# Designing a nanobody against UPF0102 protein KOO61_10355

The target is UPF0102 protein KOO61_10355, from Spirochaetales.

Target sequence: MNASRSGSAGERLAAAYLCDYGYQVIERNFRKASGEVDIIAVEGGTIAFCEVKSWERMPISGLEQALSRRKQGRIIRTSLWFLQEHPEFADFQPRFDLLFVSNGSVEHIKNAFDGRGAL

Starting nanobody, numbered sequentially along the chain: QVQLQESGGGLVQAGGSLRLSCAASGRTSRINAIGWFRQAPGKEREFVAAITWKGGSTKYVDSVKGRFTISRDNSKNTVYLEMNSLKPEDTAVYYCGADVTIYSSGSPIDQYVYWGQGTQVTVSS

Backbone model:
Amino acid sequence: MNASRSGSAGERLAAAYLCDYGYQVIERNFRKASGEVDIIAVEGGTIAFCEVKSWERMPISGLEQALSRRKQGRIIRTSLWFLQEHPEFADFQPRFDLLFVSNGSVEHIKNAFDGRGAL
Amino acid sequence: QVQLQESGGGLVQAGGSLRLSCAASGRTSRINAIGWFRQAPGKEREFVAAITWKGGSTKYVDSVKGRFTISRDNSKNTVYLEMNSLKPEDTAVYYCGADVTIYSSGSPIDQYVYWGQGTQVTVSS
């Protein structure tokens, strides 16, 4: 497939989903040398650092294949940079989430991995 | 959910004026900005103008500065685009988009997660 990706249709759907479910979307595609966090959103004293995956078809073992330990480490380190830059969120409880986008639907996996000890 | 509806498009002679409206409904308290974009046939959707909810800050693409004015009516959850001195090059489908993100981190179009259906503007020479 040679189609040029213009970006983030799945990420737009995921951001809209979070907004519809009561989150305030703080930032998207937050990038540092350490990596990237696709969506950063808050709800009820929690700050969620979200990875978005778009698939035409969700694999049977999709959670384990969607998020390697290396990718988890990059998200955690990049989230630390975000928190250092935004002390207004110092009292928020961090959470690391995964959103699967398939066929216009979003599946939100809260606490997809634990990184709070490293923060 | 946020819903957006554009109106006010039409056919106009070069040098003429139109006012577009973008009416927002649903969870409008989530909106941090409304932007206008346009798409000519065979071209990518391009930024035209945006206005923020806080502070009323405005941005314009260079090609429309001095001709277009974006404004907001909070009592109706409506954003307007006043288009003056219209040129044939302004012919496009005009879309409004809603940005719910507090901080910007990418291209302006990627920030806009809710979109209207579009309204046609045709400027004859």
């Amino acid at each position: 497939m040679n189609a040029s990706r213009s970006g983030s249709a799945g990420e737009r759907l995921a951001a809209a989903y979070l907004c519809d479910y009561g989150y305030q979307v703080i930032e998207r595609n937050f990038r540092k040398a350490s990596g990237e966090v696709d969506i950063i959103a808050v709800e009820g004293g929690t700050i969620a650092f979200c990875e978005v995956k778009s698939w035409e078809r969700m694999p049977i073992s999709g959670l384990e294949q969607a998020l390697s330990r290396r990718k988890q480490g990059r998200i955690i380190r990049t989230s630390l940079w975000f928190l250092q830059e935004h002390p207004e969120f110092a009292d928020f409880q961090p959470r690391f989430d995964l959103l699967f986008v398939s066929n216009g639907s979003v599946e939100h996996i809260k606490n997809a991995f634990d990184g709070r000890g490293a923060l | 959910q946020v819903q957006l509806q554009e109106s006010g498009g039409g056919l106009v002679q070069a040098g003429g004026s139109l006012r577009l409206s973008c009416a927002a409904s649903g969870r409008t308290s989530r909106i941090n900005a409304i932007g206008w974009f346009r798409q000519a046939p065979g071209k990518e959707r391009e930024f035209v103008a945006a206005i923020t909810w806080k502070g009323g800050s405005t941005k314009y693409v260079d090609s429309v500065k001095g001709r277009f004015t974006i404004s907001r009516d909070n009592s109706k959850n409506t954003v307007y685009l006043e288009m003056n001195s219209l040129k044939p090059e302004d012919t496009a489908v005009y879309y409004c988009g809603a940005d719910v993100t507090i901080y910007s981190s990418g291209s302006p179009i990627d920030q806009y997660v809710y979109w209207g259906q579009g309204t046609q503007v045709t400027v004859s020479s």

All structures and binding outcomes here are computed predictions, and none has been measured.

## CDR3, CDR1 and the target helix

What happens when the nanobody takes N32Y and Y114I together? N32, in CDR1, has no lasting contact with the target. Y114, in CDR3, lies against target helix residues A16 and C19, and hydrogen bonds to D20 and the A16 backbone.

Computed binding drops sharply from the starting design, which remains the baseline. The mutant cannot be placed reliably on the target. Isoleucine lacks tyrosine's reach and hydroxyl, a plausible cost, but N32Y may contribute too.

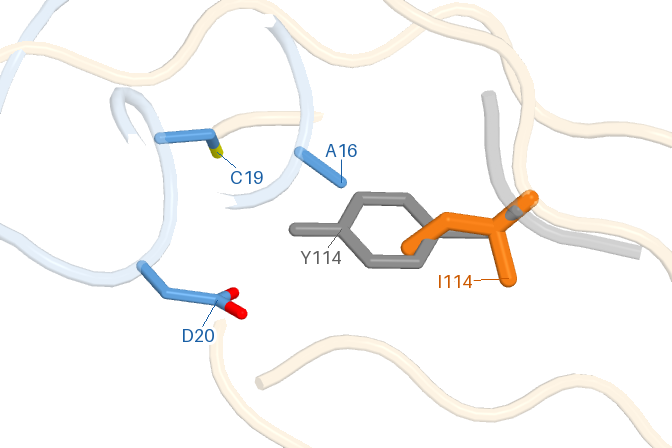
Y114I, overlaid on the baseline pose near target A16, C19 and D20, with the old side chain gray, the new one orange and target residues blue. Throughout, dashed lines are the polar contacts of just the one model drawn; a bond that most other predictions lack is treated as absent in the text.

How does the CDR3 pair V100Y and S105H fare? Binder V100 rests on target C19, while S105 has no regular partner.

This mutant underperforms the baseline in silico, and its position on the target is uncertain. Tyrosine may be too bulky for the space beside C19, although its effect cannot be separated from that of S105H.

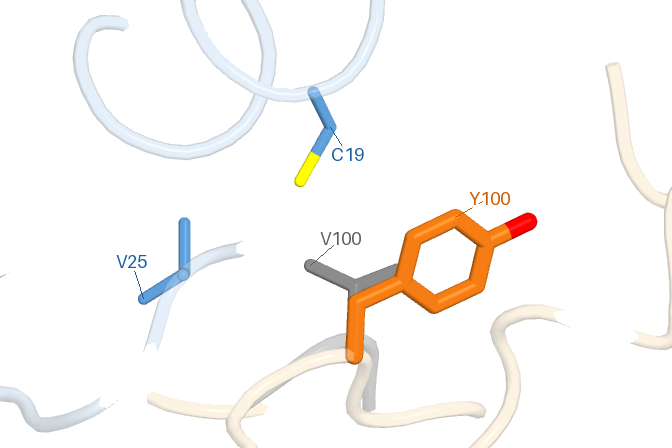
V100Y beside target C19 and V25.

What does Y114W do alone? It replaces the binder tyrosine that touches target A16, C19 and D20 with a larger aromatic residue.

Computed binding goes down, and no dependable arrangement of the complex emerges. Tryptophan can donate a hydrogen bond, but from a different place on a wider ring system, so it probably cannot reproduce tyrosine's fit against the helix.

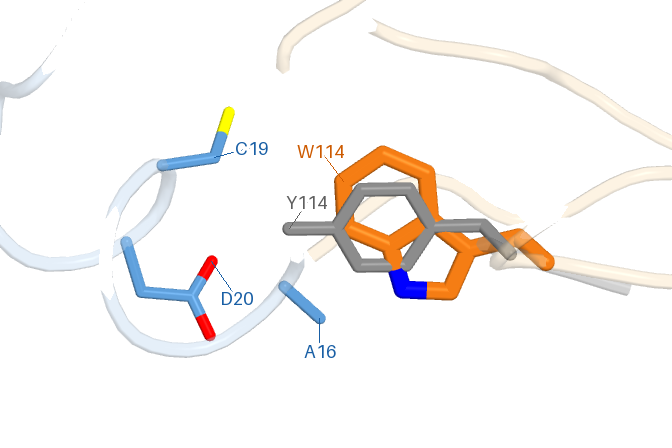
Y114W with target A16, C19 and D20.

What comes of combining R27I with Y112D? Binder R27, in CDR1, hydrogen bonds to the backbone of target C19. Y112, in CDR3, only grazes target R12.

The pair underperforms badly in silico, leaving the new contacts unknown. Isoleucine has no side-chain hydrogen bond donor, and aspartate puts a small charged group where a large ring was. Either change could be responsible.

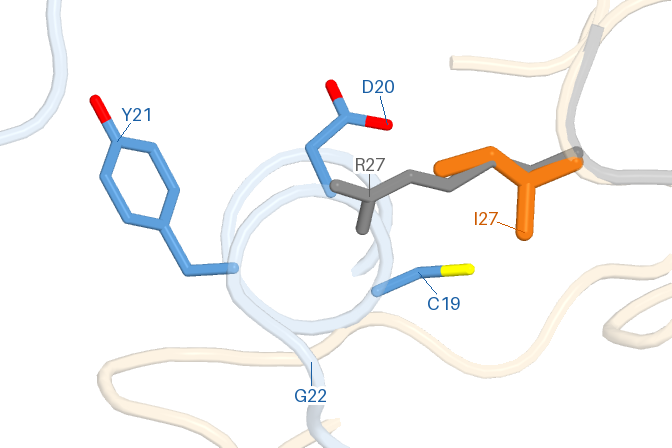
R27I, overlaid on the baseline pose, with target C19, D20, Y21 and G22.

## CDR2 and the helix contact

Does T52S make a difference? Binder T52 sits in CDR2 and has no persistent contact with the target.

Computed binding goes up, and the T52S mutant becomes the baseline. Serine, one methyl group smaller, makes no persistent contact either, so the contacts do not explain the gain.

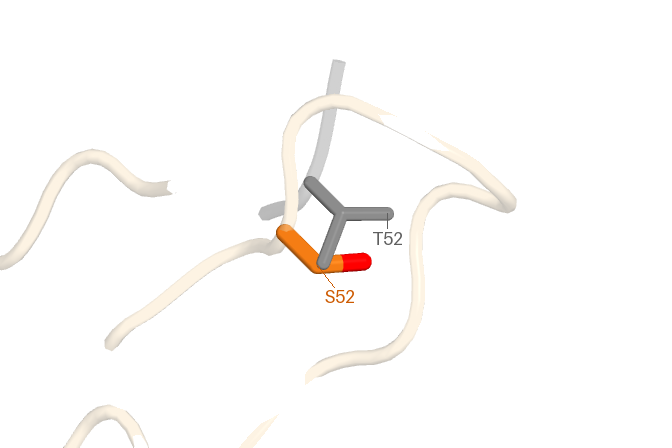
T52S, with no target residue near enough to be drawn.

What is the effect of Y114F? The binder tyrosine lies on target A16 and C19 and hydrogen bonds to D20 and the A16 backbone. Phenylalanine removes only its hydroxyl.

There is a steep fall in computed binding, and the mutant finds no convincing placement. Because the ring is retained, this suggests that the hydroxyl's hydrogen bonding helps hold CDR3 on the helix. The baseline keeps Y114.

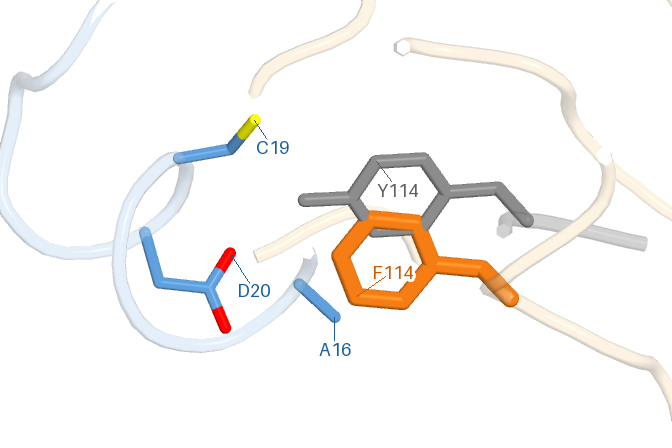
Y114F beside target A16, C19 and D20.

## CDR3 along the target strand and helix

How do Y103H, I109V, Y112A and Y114M behave together? Binder Y103 pairs its backbone with target I26, touches I26, E27 and H86, and hydrogen bonds to E88. I109 has no regular partner, Y112 brushes target R12, and Y114 holds its helix contacts.

In silico, the mutant greatly underperforms the baseline, with no trustworthy picture of its interface. Losing Y114 could be enough, judging by the single substitutions there, so little can be concluded about the other three.

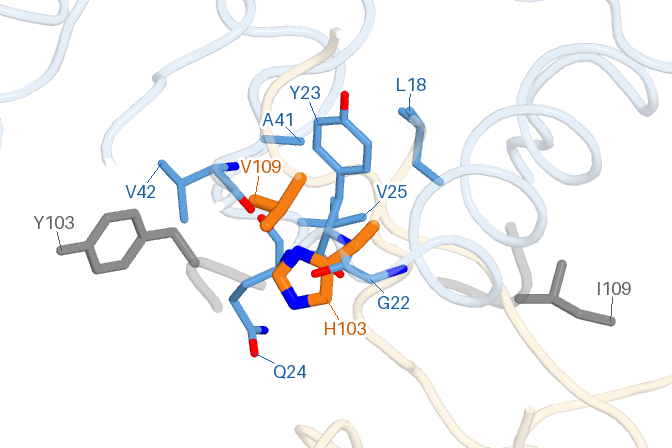
Y103H and I109V, overlaid on the baseline pose, with target residues including Y23, Q24 and V25.

What about N32H with T101N? Binder N32 lacks a stable contact, whereas T101 sits against V25 and E27 on the target strand.

Computed binding falls a long way, and where the mutant sits is unclear. Threonine's branched side chain favors an extended backbone and offers a methyl group for packing. Asparagine does neither, which may matter beside a strand, though N32H could share the blame.

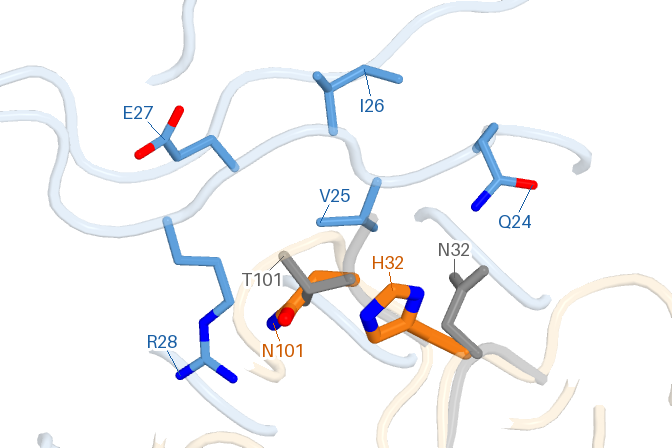
T101N and N32H, overlaid on the baseline pose, along target Q24 to R28.

What follows from V100A, I102Q, Y103N and Y114F? Binder V100 touches target C19. I102 lies against target Q24 and I26 and makes backbone hydrogen bonds with V25 and I26. Y103 continues along that strand, and Y114 meets the helix.

The result is a large drop in computed binding, with no credible docking position. The first three substitutions remove nonpolar surface, which probably weakens packing. However, Y114F causes a large drop even alone.

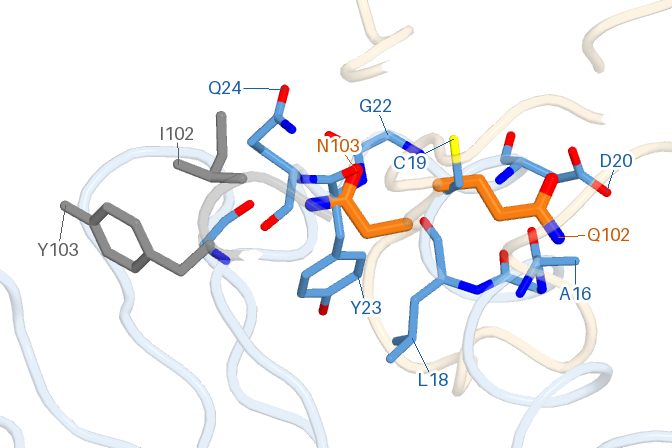
Y103N and I102Q, overlaid on the baseline pose, with target residues including C19, G22, Y23 and Q24.

How does the design respond to Y112R alone? This binder tyrosine makes only glancing contact with target R12.

It underperforms by a wide margin in silico, and the complex is too uncertain to read. The original contact hardly explains so large an effect. Arginine may be repelled by R12, but since the mutants with aspartate or alanine here also fare poorly, the ring may instead support the shape of CDR3.

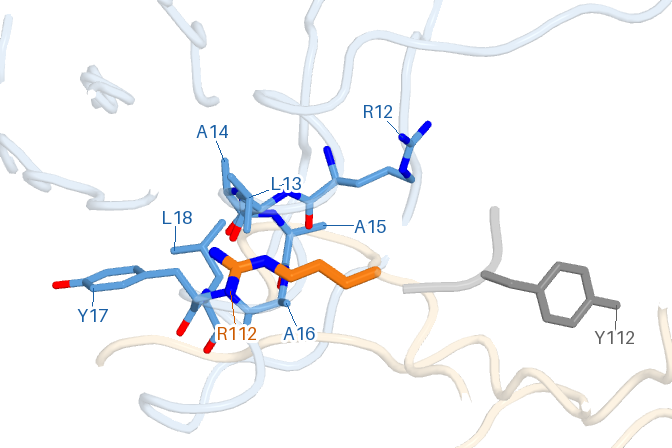
Y112R, overlaid on the baseline pose, with target R12 to L18.

What do R30V, T101G, I102M and Y103N do as a set? Binder R30, in CDR1, leans on target C19 and hydrogen bonds to the backbones of G22 and Y23. The other three positions line the target strand from Q24 to E27.

Computed binding plunges, and the baseline still carries only T52S. No clear binding mode is predicted. Valine cannot make arginine's side-chain hydrogen bonds, and glycine may loosen the segment that pairs with the strand, but no single cause can be picked out.

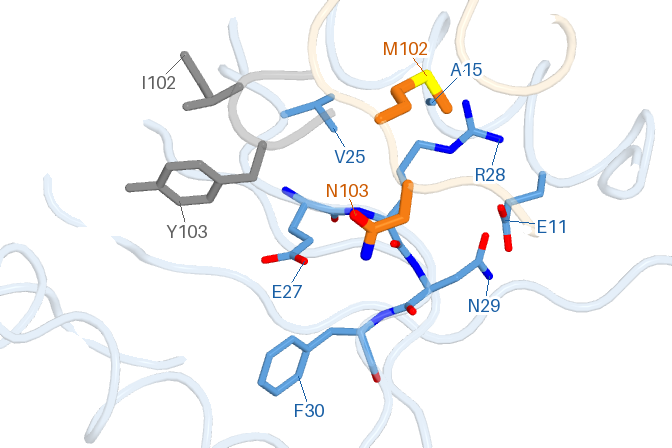
I102M and Y103N, overlaid on the baseline pose, with target residues including V25, E27, R28 and N29.

## The strand edge and the neighboring loop

What if the binder trades two branched residues, through V100I and I102V? V100 contacts target C19. I102 contacts target Q24 and I26, with backbone hydrogen bonds to V25 and I26.

The mutant outperforms the baseline in silico, and both substitutions are carried forward. I100 now reaches target V25 as well as C19, bridging strand and helix. V102 keeps both packing partners and the bond to V25, though it loses the bond to I26. Binder R30 also gains contact with target Q24. The extra carbon at position 100 plausibly fills a gap while valine preserves strand-friendly branching at 102, but neither is tested alone.

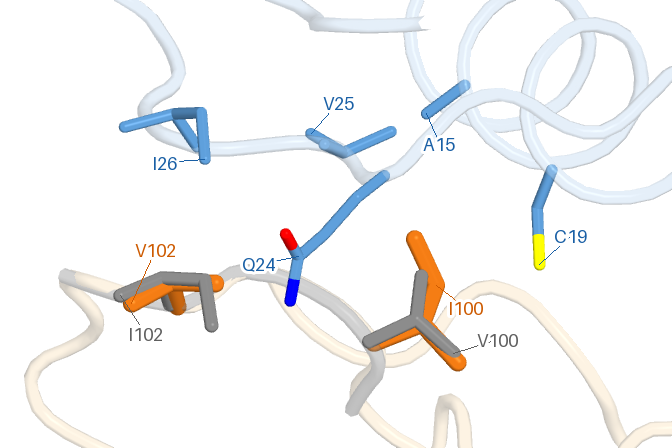
I102V and V100I with target A15, C19, Q24, V25 and I26.

How does Y103V compare? Besides pairing its backbone with target I26, binder Y103 rests against I26, E27 and H86 and hydrogen bonds to E88.

Computed binding goes down, so the substitution is dropped. V103 keeps the backbone pairing and touches E27, but loses the packing against I26 and H86 and the bond to E88. Valine suits a strand, yet it seems too short and too nonpolar for this site.

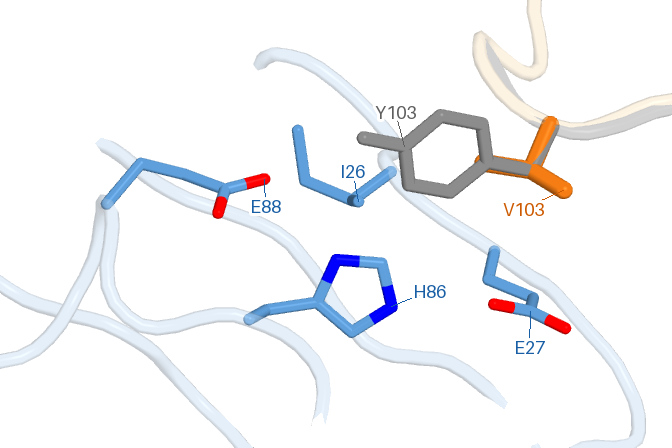
Y103V with target I26, E27, H86 and E88.

What results from Y103H, S107I, P108D and Q111Y together? Binder Y103 spans target I26, E27, H86 and E88. S107 and P108 have no consistent partners, and Q111 just reaches target R28.

Computed binding rises, and all four substitutions enter the baseline. H103 keeps the backbone pairing and the packing against I26 and E27. It gives up H86 and E88 but forms a hydrogen bond to E27. Y111 lies against R28 and hydrogen bonds to its backbone, while I107 and D108 make no lasting contact.

Histidine offers a flat ring with a polar edge, which valine lacks, and tyrosine provides a broad surface for arginine to rest on. Positions 103 and 111 are therefore plausible sources of the gain, though the evidence applies only to the whole set.

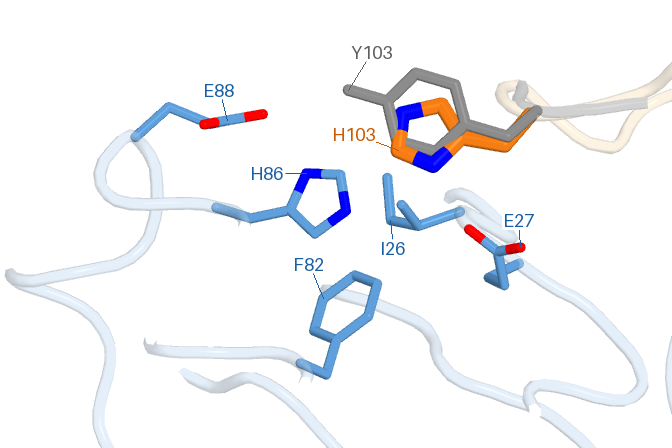
Y103H with target I26, E27, F82, H86 and E88.

Where do R30T, I100L, V102L and Y111R take the design? Binder R30 contacts target C19 and the G22 and Y23 backbones. I100 bridges target C19 and V25, V102 lies along Q24 to I26, and Y111 engages R28.

This mutant underperforms heavily in silico and is set aside. T30 merely skims target Q24. L100 keeps C19 and gains a backbone hydrogen bond to Q24 but loses V25, while L102 loses Q24. R111 still touches target R28 and hydrogen bonds to N29, but brings two positive charges together. Even the unchanged binder Y114 loses its contacts with A16. Repulsion, altered branching and lost loop hydrogen bonds may all contribute.

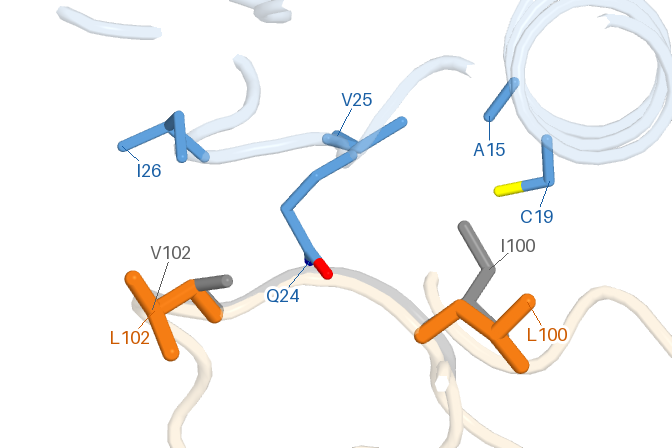
V102L and I100L with target A15, C19, Q24, V25 and I26.

What does R30Y change? The binder arginine lies on target C19 and hydrogen bonds to the loop backbone at G22 and Y23.

Computed binding holds about level, and the baseline keeps R30. Y30 retains the bond to G22, loses the one to Y23, and spreads over C19, G22, Y23 and Q24. Broader packing appears to offset the missing hydrogen bond.

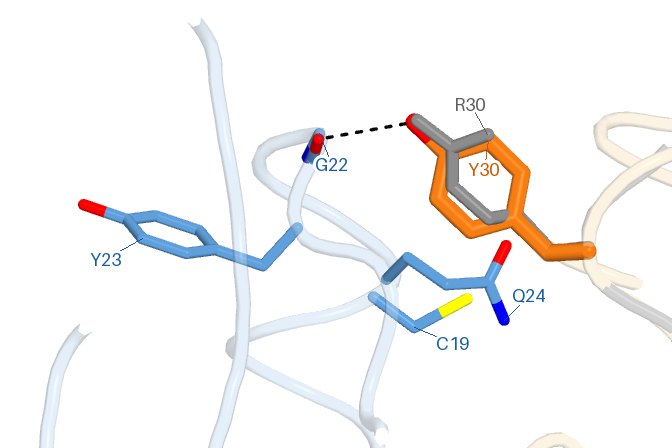
R30Y with target C19, G22, Y23 and Q24.

## The whole interface

The best design carries T52S, V100I, I102V, Y103H, S107I, P108D and Q111Y. It far outperforms the starting nanobody in silico, and its interface is predicted with confidence.

Final sequence: QVQLQESGGGLVQAGGSLRLSCAASGRTSRINAIGWFRQAPGKEREFVAAISWKGGSTKYVDSVKGRFTISRDNSKNTVYLEMNSLKPEDTAVYYCGADITVHSSGIDIDYYVYWGQGTQVTVSS

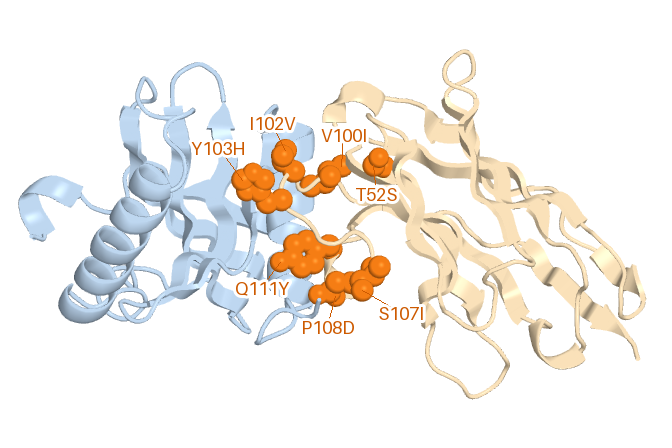
The final complex, with the target pale blue, the binder pale orange and side chains that differ from the start as orange spheres.

Along the target strand, the predictions favor backbone pairing through binder positions 102 and 103. They prefer side chains that branch next to the backbone at I100, T101 and V102, followed by a ring that can hydrogen bond, histidine or tyrosine, at 103. Further on, binder Y111 lies against target R28, while D110 bonds to R28 through its own backbone and forms a salt bridge with target R12.

On the helix, the clearest predicted preference is tyrosine at binder position 114, facing target A16, C19 and D20. Binder V113 adds packing against R12 and A16, and Q1 meets D20. Position 30 accepts a large side chain, arginine or tyrosine, that covers target C19 and bonds to the adjacent loop. Serine at 52 and tyrosine at 112 are favored despite little or no contact.

The predictions argue against replacing Y114, even with another aromatic residue, and against valine at 103 or arginine at 112. With less certainty, since these come from combined substitutions, they also discourage a bulky ring at 100, loss of the branching pattern at 100 to 102, a short side chain at 30, and a positive charge at 111 beside target R28.